Shaping a minibinder against a Pseudomonas ATPase

Our target was a T2SS/T4P/T4SS family ATPase from an unclassified Pseudomonas, possibly a single domain of it: METSKMTSEALKVRAKNLRNAVESMFRVSVTHSQALELVAREENYPTWDAACASFKPSSTQDVTQIGAHEESNLSVHQVLAPSSSLGVLIVVWGVTGQGKTSTARAIVEDLIAQQDGDKPTDILHVGLKKFSYPERVSARYIPGAESILRSGQITETLVVVDELRDPYAAFEVVAMVLDGAKVIVTLHAKSPVDRLRALLKAQGMGELLLERLLENGQVMAITARR

Our starting design was this 88-residue minibinder: MKVIEEARELAKKLDVLPETNMFIFIRALGNNIRRNIKRYAEKGEEEKAEELLELLRRLVELADKGKEENKEQYEKLAEIFEKAMKII

Predicted starting complex, target first:
């Protein structure tokens, strides 16, 4: 029993063994997918996809919660869940060529995979359309990040800004997070917090708002990796 | 509840504000306060809900006064923000 650390491989082996046992003992047919769902439930995950979201590769998606909270090990999927009323800013940061866009895409695709499928994910995508979202997503696209809120009321459950460059847009992002939005941004930076502070320096109360979000643990940084 | 209904009506007044930094902040803060008024009222924490409702009223008054964005208005907004965050 591997109680200290769980991997998808370990759970897959358990599912195979469970399948074999159930089929032998009760003489019924069990699919591999059904066995995976049962093992996930055993580990207190609602679905196999949710369990998979909890396993994950440290070398390509390092998640750091910025701020002074002990909840730094929350998964991206938990903080992005529509059921959470708390706004959150996920910053996918790096320099040119480090895979900021592909990392942000992977985060969104993983989030979509974890959903039960009862409701489509509504996404507001700000910036150039560099990829298409899966068919389960209702996506609205707007160009340029000079003013996000000028496009009208934000009704989407997730906002993706690729790439955050403009100080005014940075202010809008932190204001949206205060408003309760889930926002993912890509950010060209060697230090994500320092870059955000620099963007907000000339934006009135932007720094005050950012510092409060940091104190609340509402900002998470993910290092872009290819 | 009456406090939740009043908060919703107050927050609606913030929906049509100009898209300047100050008014964007005011609207975002107002929506945040409204949600937390509902949260605390539903938990039975009526004192916190009423304190937040008073801050929301002050926030709407600030928005109603002001097409001008000046230092005094920013200082009042920061005060409301900090007081609200201490409750929330």
């Amino acid at each position: 029993m591997e109680t200290s650390k769980m991997t998808s491989e370990a759970l897959k082996v358990r599912a195979k063994n469970l399948r074999n046992a159930v089929e032998s003992m009760f003489r019924v047919s069990v699919t591999h997918s059904q066995a995976l769902e049962l093992v996930a439930r055993e580990e207190n995950y609602p679905t196999w996809d949710a369990a998979c979201a909890s396993f994950k590769p440290s070398s390509t998606q390092d998640v750091t919660q910025i701020g002074a909270h002990e909840e730094s090990n929350l998964s991206v999927h938990q903080v992005l869940a529509p059921s959470s009323s708390l706004g959150v800013l996920i910053v996918v940061w790096g320099v040119t060529g480090q895979g900021k866009t592909s990392t942000a895409r992977a985060i969104v695709e993983d989030l979509i995979a974890q959903q039960d499928g009862d409701k489509p994910t509504d996404i507001l995508h700000v910036g150039l359309k560099k990829f298409s979202y899966p068919e389960r997503v209702s996506a609205r696209y707007i160009p340029g990040a000079e003013s996000i809120l000028r496009s009208g009321q934000i009704t989407e459950t997730l906002v993706v800004v690729d790439e955050l460059r403009d100080p005014y847009a940075a202010f809008e992002v932190v204001a949206m997070v205060l408003d309760g939005a889930k926002v993912i941004v890509t950010l060209h930076a060697k230090s994500p917090v320092d870059r955000l502070r620099a963007l907000l320096k000339a934006q009135g109360m932007g720094e005050l708002l950012l510092e409060r979000l940091l104190e609340n643990g509402q900002v998470m940084a993910i290092t872009a990796r290819r | 509840m009456k406090v939740i209904e009043e908060a919703r009506e107050l927050a609606k007044k913030l929906d049509v504000l100009p898209e300047t930094n100050m008014f964007i902040f005011i609207r975002a803060l107002g929506n945040n306060i409204r949600r937390n008024i509902k949260r605390y009222a539903e938990k039975g924490e009526e004192e916190k809900a009423e304190e937040l409702l008073e801050l929301l009223r002050r926030l709407v008054e600030l928005a109603d006064k002001g097409k001008e964005e000046n230092k005094e208005q920013y200082e009042k907004l920061a005060e409301i923000f900090e007081k609200a965050m201490k409750i929330i």

The site on the target was mostly helical. Leu149, Tyr168, Phe171, Ala175, Leu178, Met205, Leu208 and Leu209 offered a largely hydrophobic surface, while Gln203, Asp179, Arg150 and Arg212 offered polar and charged groups. The binder faced them with its second and fourth helices and the loop leading into helix 2.

Every structure and binding effect here was computed, and none was measured. A script chose the substitutions, each time applying them to the best design so far, which we'll call the current lead.

We began with p.Thr20Asn in the binder's loop and p.Ala28Val in helix 2, a mutant predicted to bind far less avidly than the starting design. Thr20 had only grazed target Tyr168, whereas Ala28 had nestled against target Ala175, Leu178 and Asp179. The variant could not be placed reliably on the target. A branched valine may have crowded a space that suited a methyl group, but we couldn't separate the two substitutions.

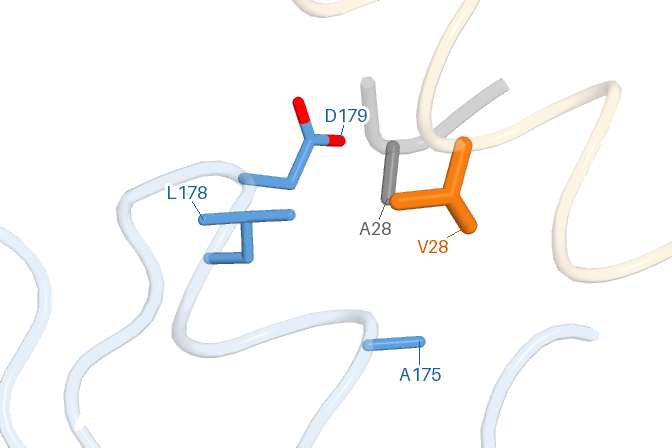
Here p.Ala28Val is shown with the old side chain in gray, the new one in orange, and target Ala175, Leu178 and Asp179 in blue. These views use one predicted model apiece and draw its polar contacts as dashes; only those that persist from model to model count as bonds in the text.

Modelled binding strength for p.Met22Glu, in helix 2, seemed far lower than for the current lead. Met22 had made no consistent contact with the target, yet the variant had no convincing binding mode, so the contacts didn't explain this one. Perhaps the methionine supported the binder's own fold.

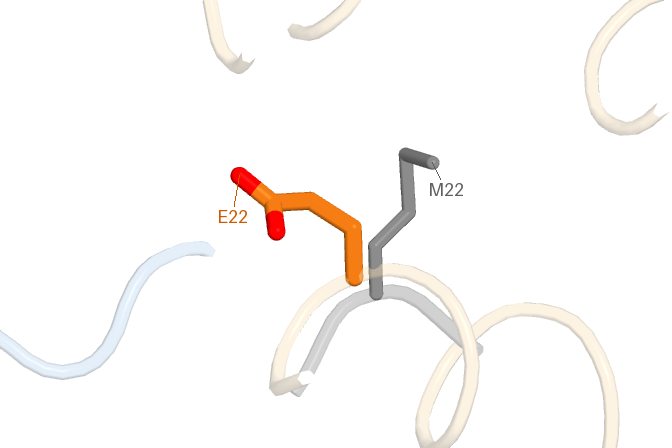
This view shows p.Met22Glu, with no target residue near enough to draw.

According to the prediction, p.Phe81Asp, in helix 4, bound much worse than the current lead. The phenyl ring had rested against target Leu178, Leu208, Leu209 and Arg212, and with aspartate no dependable complex emerged. Burying a small charged group among leucines is costly, and the nearby arginine apparently couldn't compensate.

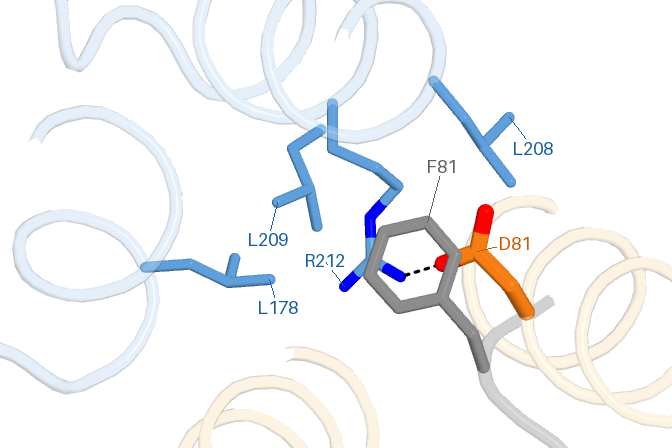
The p.Phe81Asp substitution appears with target Leu178, Leu208, Leu209 and Arg212.

For p.Arg27Lys, in helix 2, expected binding was about on par with the current lead's. Arginine had brushed target Leu149, and lysine made no lasting contact. The swap kept the positive charge and probably gave up very little. It was not carried forward.

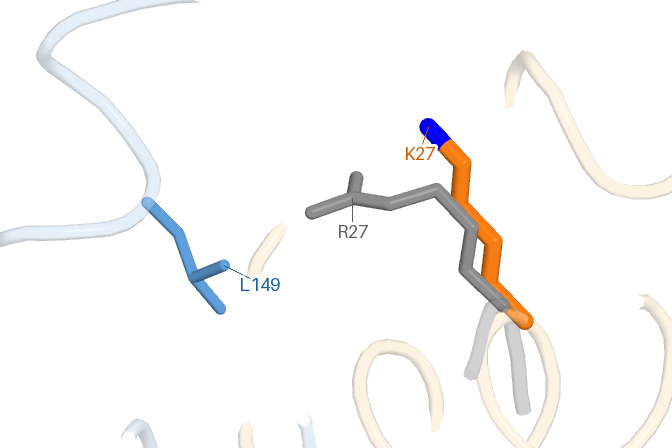
Here we see p.Arg27Lys beside target Leu149.

We computed p.Glu19Val in the loop plus p.Phe81Gly in helix 4 against the current lead, and the outcome was strongly negative for binding. Glu19 had made a backbone hydrogen bond to target Tyr168, and Phe81 had covered the target's leucine cluster. The variant's position on the target was uncertain. Losing the ring was a plausible cause, given the aspartate result, although the loop substitution could have contributed.

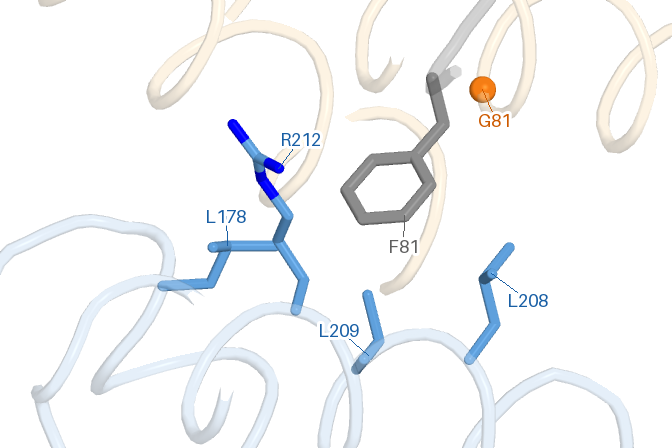
This close-up shows p.Phe81Gly with target Leu178, Leu208, Leu209 and Arg212.

The helix 2 mutant p.Arg35His was predicted to bind far less avidly than the current lead. Arg35 had held target Asp179 through both a salt bridge and a hydrogen bond to its backbone. With histidine, no trustworthy arrangement appeared. Being shorter and mostly uncharged, it presumably could not do arginine's job.

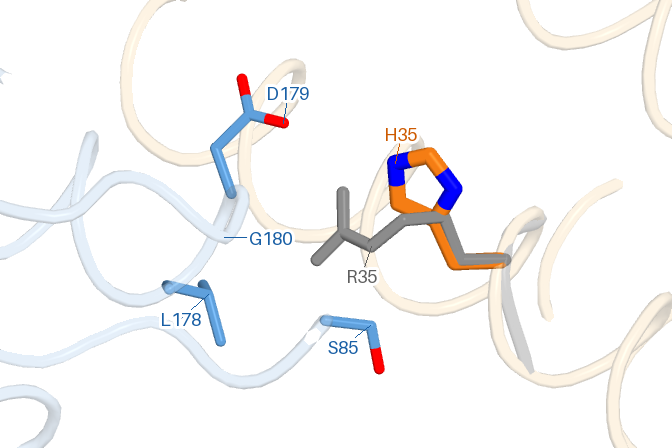
The p.Arg35His variant is laid onto the earlier design's pose, with target Ser85, Leu178, Asp179 and Gly180.

Computed binding strength for p.Leu29Phe, also in helix 2, seemed much lower than for the current lead. Leu29 had just skimmed target Leu178, and the variant found no well-defined fit. So light a contact hardly explained the loss, though a bulky ring might have disturbed the packing around it.

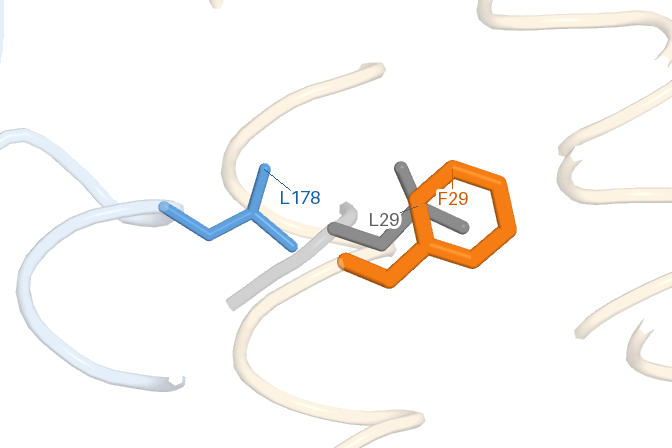
Target Leu178 is drawn next to p.Leu29Phe.

According to the prediction, p.Tyr74Asp, in helix 4, bound better than the current lead. Tyrosine had leaned on target Met205, and aspartate did the same, so the contacts gave no clear reason. We could infer only that this position did not need a large aromatic ring. This variant became the current lead.

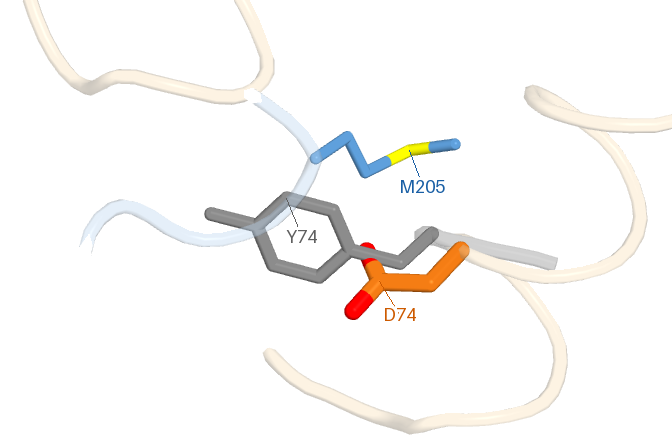
Here p.Tyr74Asp is shown with target Met205.

For p.Ala78Met, one turn along helix 4, expected binding was far weaker than the current lead's. Alanine had lightly touched target Met205 and Leu208. Methionine pressed against both, but the binder's Phe81 lost its packing with target Leu178. The longer side chain seemed to gain its contacts at the expense of an important neighbor.

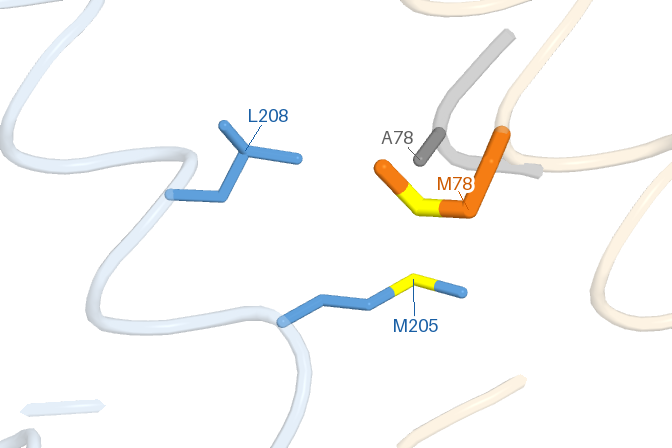
The p.Ala78Met substitution appears beside target Met205 and Leu208.

We computed p.Glu82Lys, in helix 4, against the current lead, and the outcome was sharply negative for binding. Glutamate had formed a salt bridge with target Arg212, whereas lysine merely grazed target Leu208. The binder's Phe81 also came off target Leu209. Reversing the charge removed an attraction and probably introduced repulsion from the arginine.

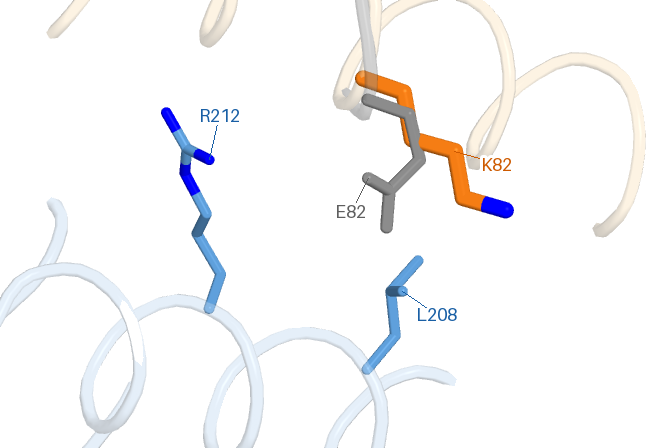
This view shows p.Glu82Lys with target Leu208 and Arg212.

The helix 2 mutant p.Asn31Lys was predicted to bind less avidly than the current lead. Both side chains lay against target Asp179, and lysine replaced asparagine's hydrogen bond with a salt bridge. That might sound like a good trade, but the neighbors changed too. The binder's Phe25 gained contact with target Phe171, while Phe25 and Ala28 lost their packing with target Leu178, and Arg35 lost its packing with target Asp179. Making room for lysine may have shifted the helix.

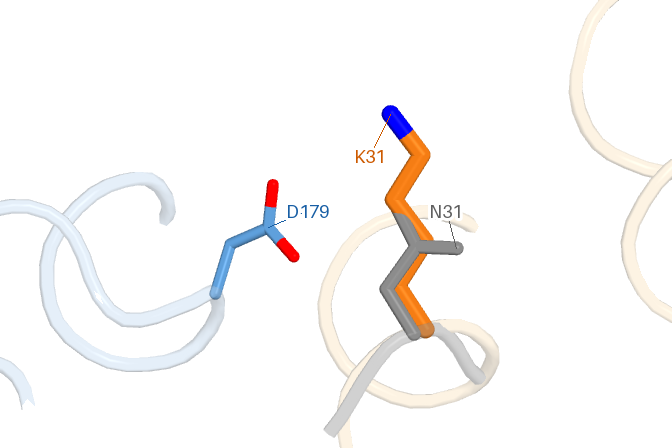
Here we see p.Asn31Lys next to target Asp179.

Modelled binding strength for p.Leu29Glu, in helix 2, seemed far lower than for the current lead. Where leucine had made glancing contact with target Leu178, glutamate left no credible complex. Since both an aromatic ring and a charge had fared badly here, the position probably suited leucine's combination of size and hydrophobicity, perhaps partly for the binder's own packing.

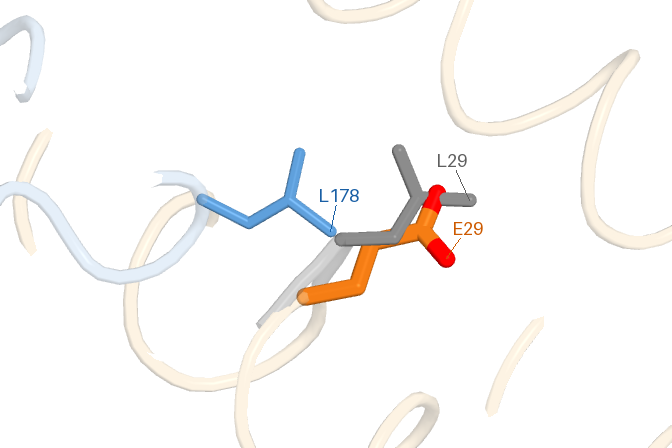
This close-up shows p.Leu29Glu and target Leu178.

According to the prediction, p.Asn21Val in helix 2 combined with p.Glu82Gln in helix 4 bound much worse than the current lead. Asn21 had sat against target Tyr168 and Phe171 and hydrogen-bonded to target Gln203, while Glu82 had paired with target Arg212. The variant had no secure placement. Valine's side chain cannot hydrogen-bond and glutamine cannot form a salt bridge, so either substitution, or both, could have been responsible.

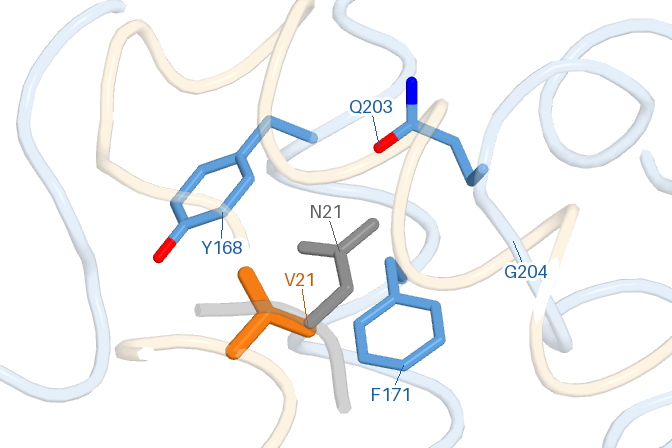
The p.Asn21Val substitution is shown with the variant laid onto the earlier design's pose, beside target Tyr168, Phe171, Gln203 and Gly204.

For p.Ala78Phe, in helix 4, expected binding was far weaker than the current lead's. The ring settled against target Met205 and Leu208, which alanine had scarcely reached, but the binder's Phe81 lost contact with Leu208. Both larger residues had thus cost Phe81 some packing, suggesting that position 78 needed to stay small.

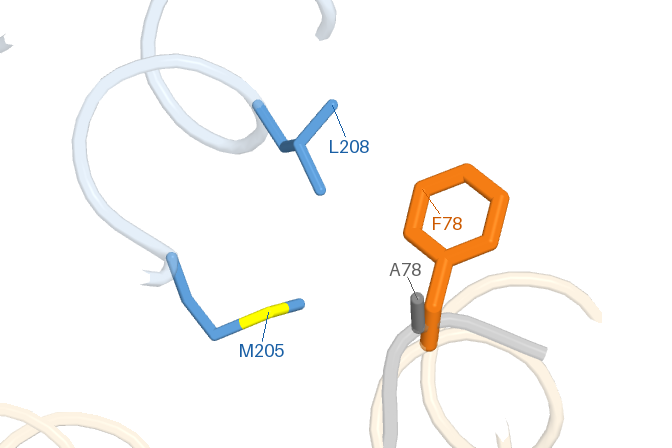
Target Met205 and Leu208 are drawn with p.Ala78Phe.

We computed p.Asn21Gln, in helix 2, against the current lead, and the outcome was positive for binding. Glutamine kept the packing with target Tyr168 and Phe171 and the hydrogen bond to target Gln203. Elsewhere, the binder's Ala28 gained contact with target Asp179, and its Ile24 lost contact with target Tyr168. The extra methylene may have let the helix sit more comfortably while preserving the amide. The current lead now carried p.Asn21Gln alongside p.Tyr74Asp.

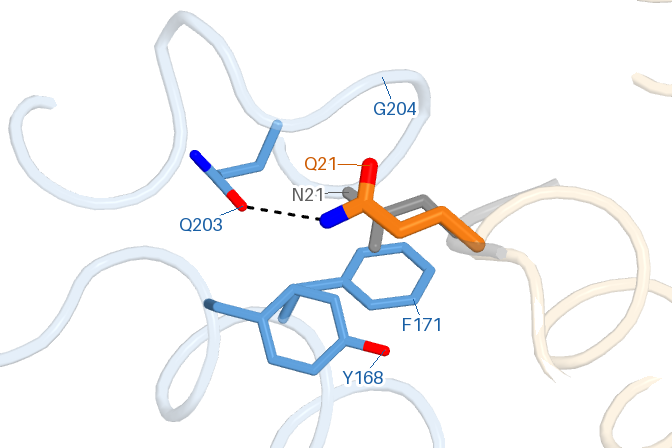
Here p.Asn21Gln appears with target Tyr168, Phe171, Gln203 and Gly204.

The mutant with p.Glu82Asn and p.Lys86Asp, both in helix 4, was predicted to bind more avidly than the current lead. Position 82 exchanged its salt bridge with target Arg212 for a hydrogen bond. Position 86, previously without a stable target contact, took up a salt bridge to that same arginine. The binder's Met85 also gained packing with target Leu178, while its Glu19 lost a salt bridge to target Arg150. Moving the negative charge one turn along may have suited Arg212 better, but neither substitution could take the credit alone. Both were kept.

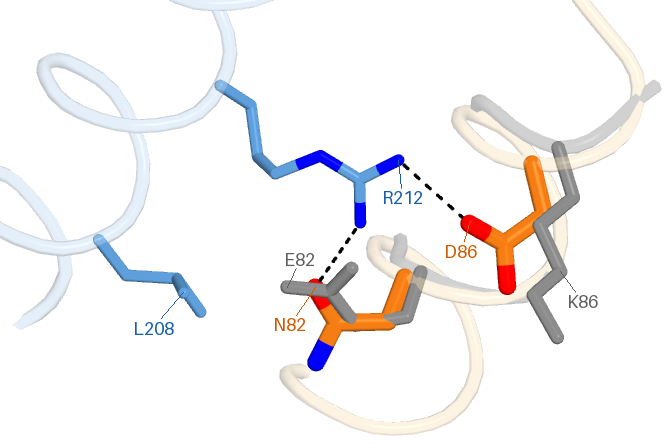
This view shows p.Glu82Asn and p.Lys86Asp with target Leu208 and Arg212.

The best design overall therefore carried p.Asn21Gln, p.Tyr74Asp, p.Glu82Asn and p.Lys86Asp. It was predicted to bind far better than the starting design, with a confidently modelled interface.

This was its sequence: MKVIEEARELAKKLDVLPETQMFIFIRALGNNIRRNIKRYAEKGEEEKAEELLELLRRLVELADKGKEENKEQDEKLAEIFNKAMDII

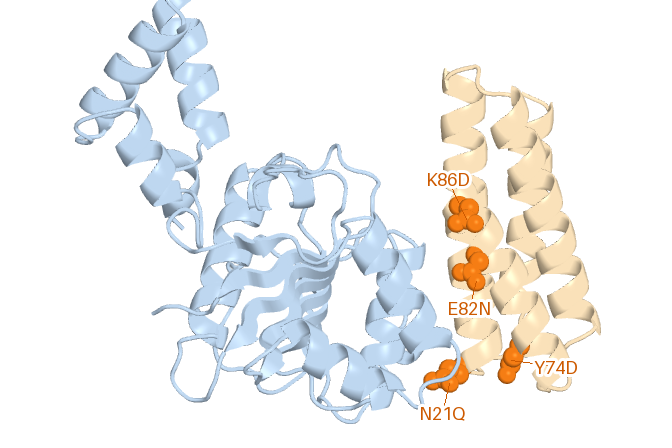
The whole final complex is shown with the target in pale blue, the binder in pale orange, and side chains that differ from the start as orange spheres.

So what did this target want from a binder? The predictions favored a hydrophobic center, with binder Ile24 against target Leu149 and Phe171, Phe25 against target Leu178, Met205 and Leu209, and Leu77 against target Met205, although those binder positions were never varied. They favored a large hydrophobic ring at binder position 81 for the target's leucine cluster, leucine at 29, and a small side chain at 78 and probably 28.

Around that center, they favored well-matched polar partners. Binder Gln21 served target Gln203, binder Asn31 and Arg35 held target Asp179, and binder Asn32 bonded to the backbone of target Leu178. Binder Asn82 and Asp86 together met target Arg212, and aspartate was preferred to tyrosine at 74. The predictions argued against removing the ring at 81, adding bulk at 78, placing lysine at 31 or 82, exchanging Arg35 for histidine, or putting glutamate at 22 or 29, even though those last positions had little or no contact with the target at the start.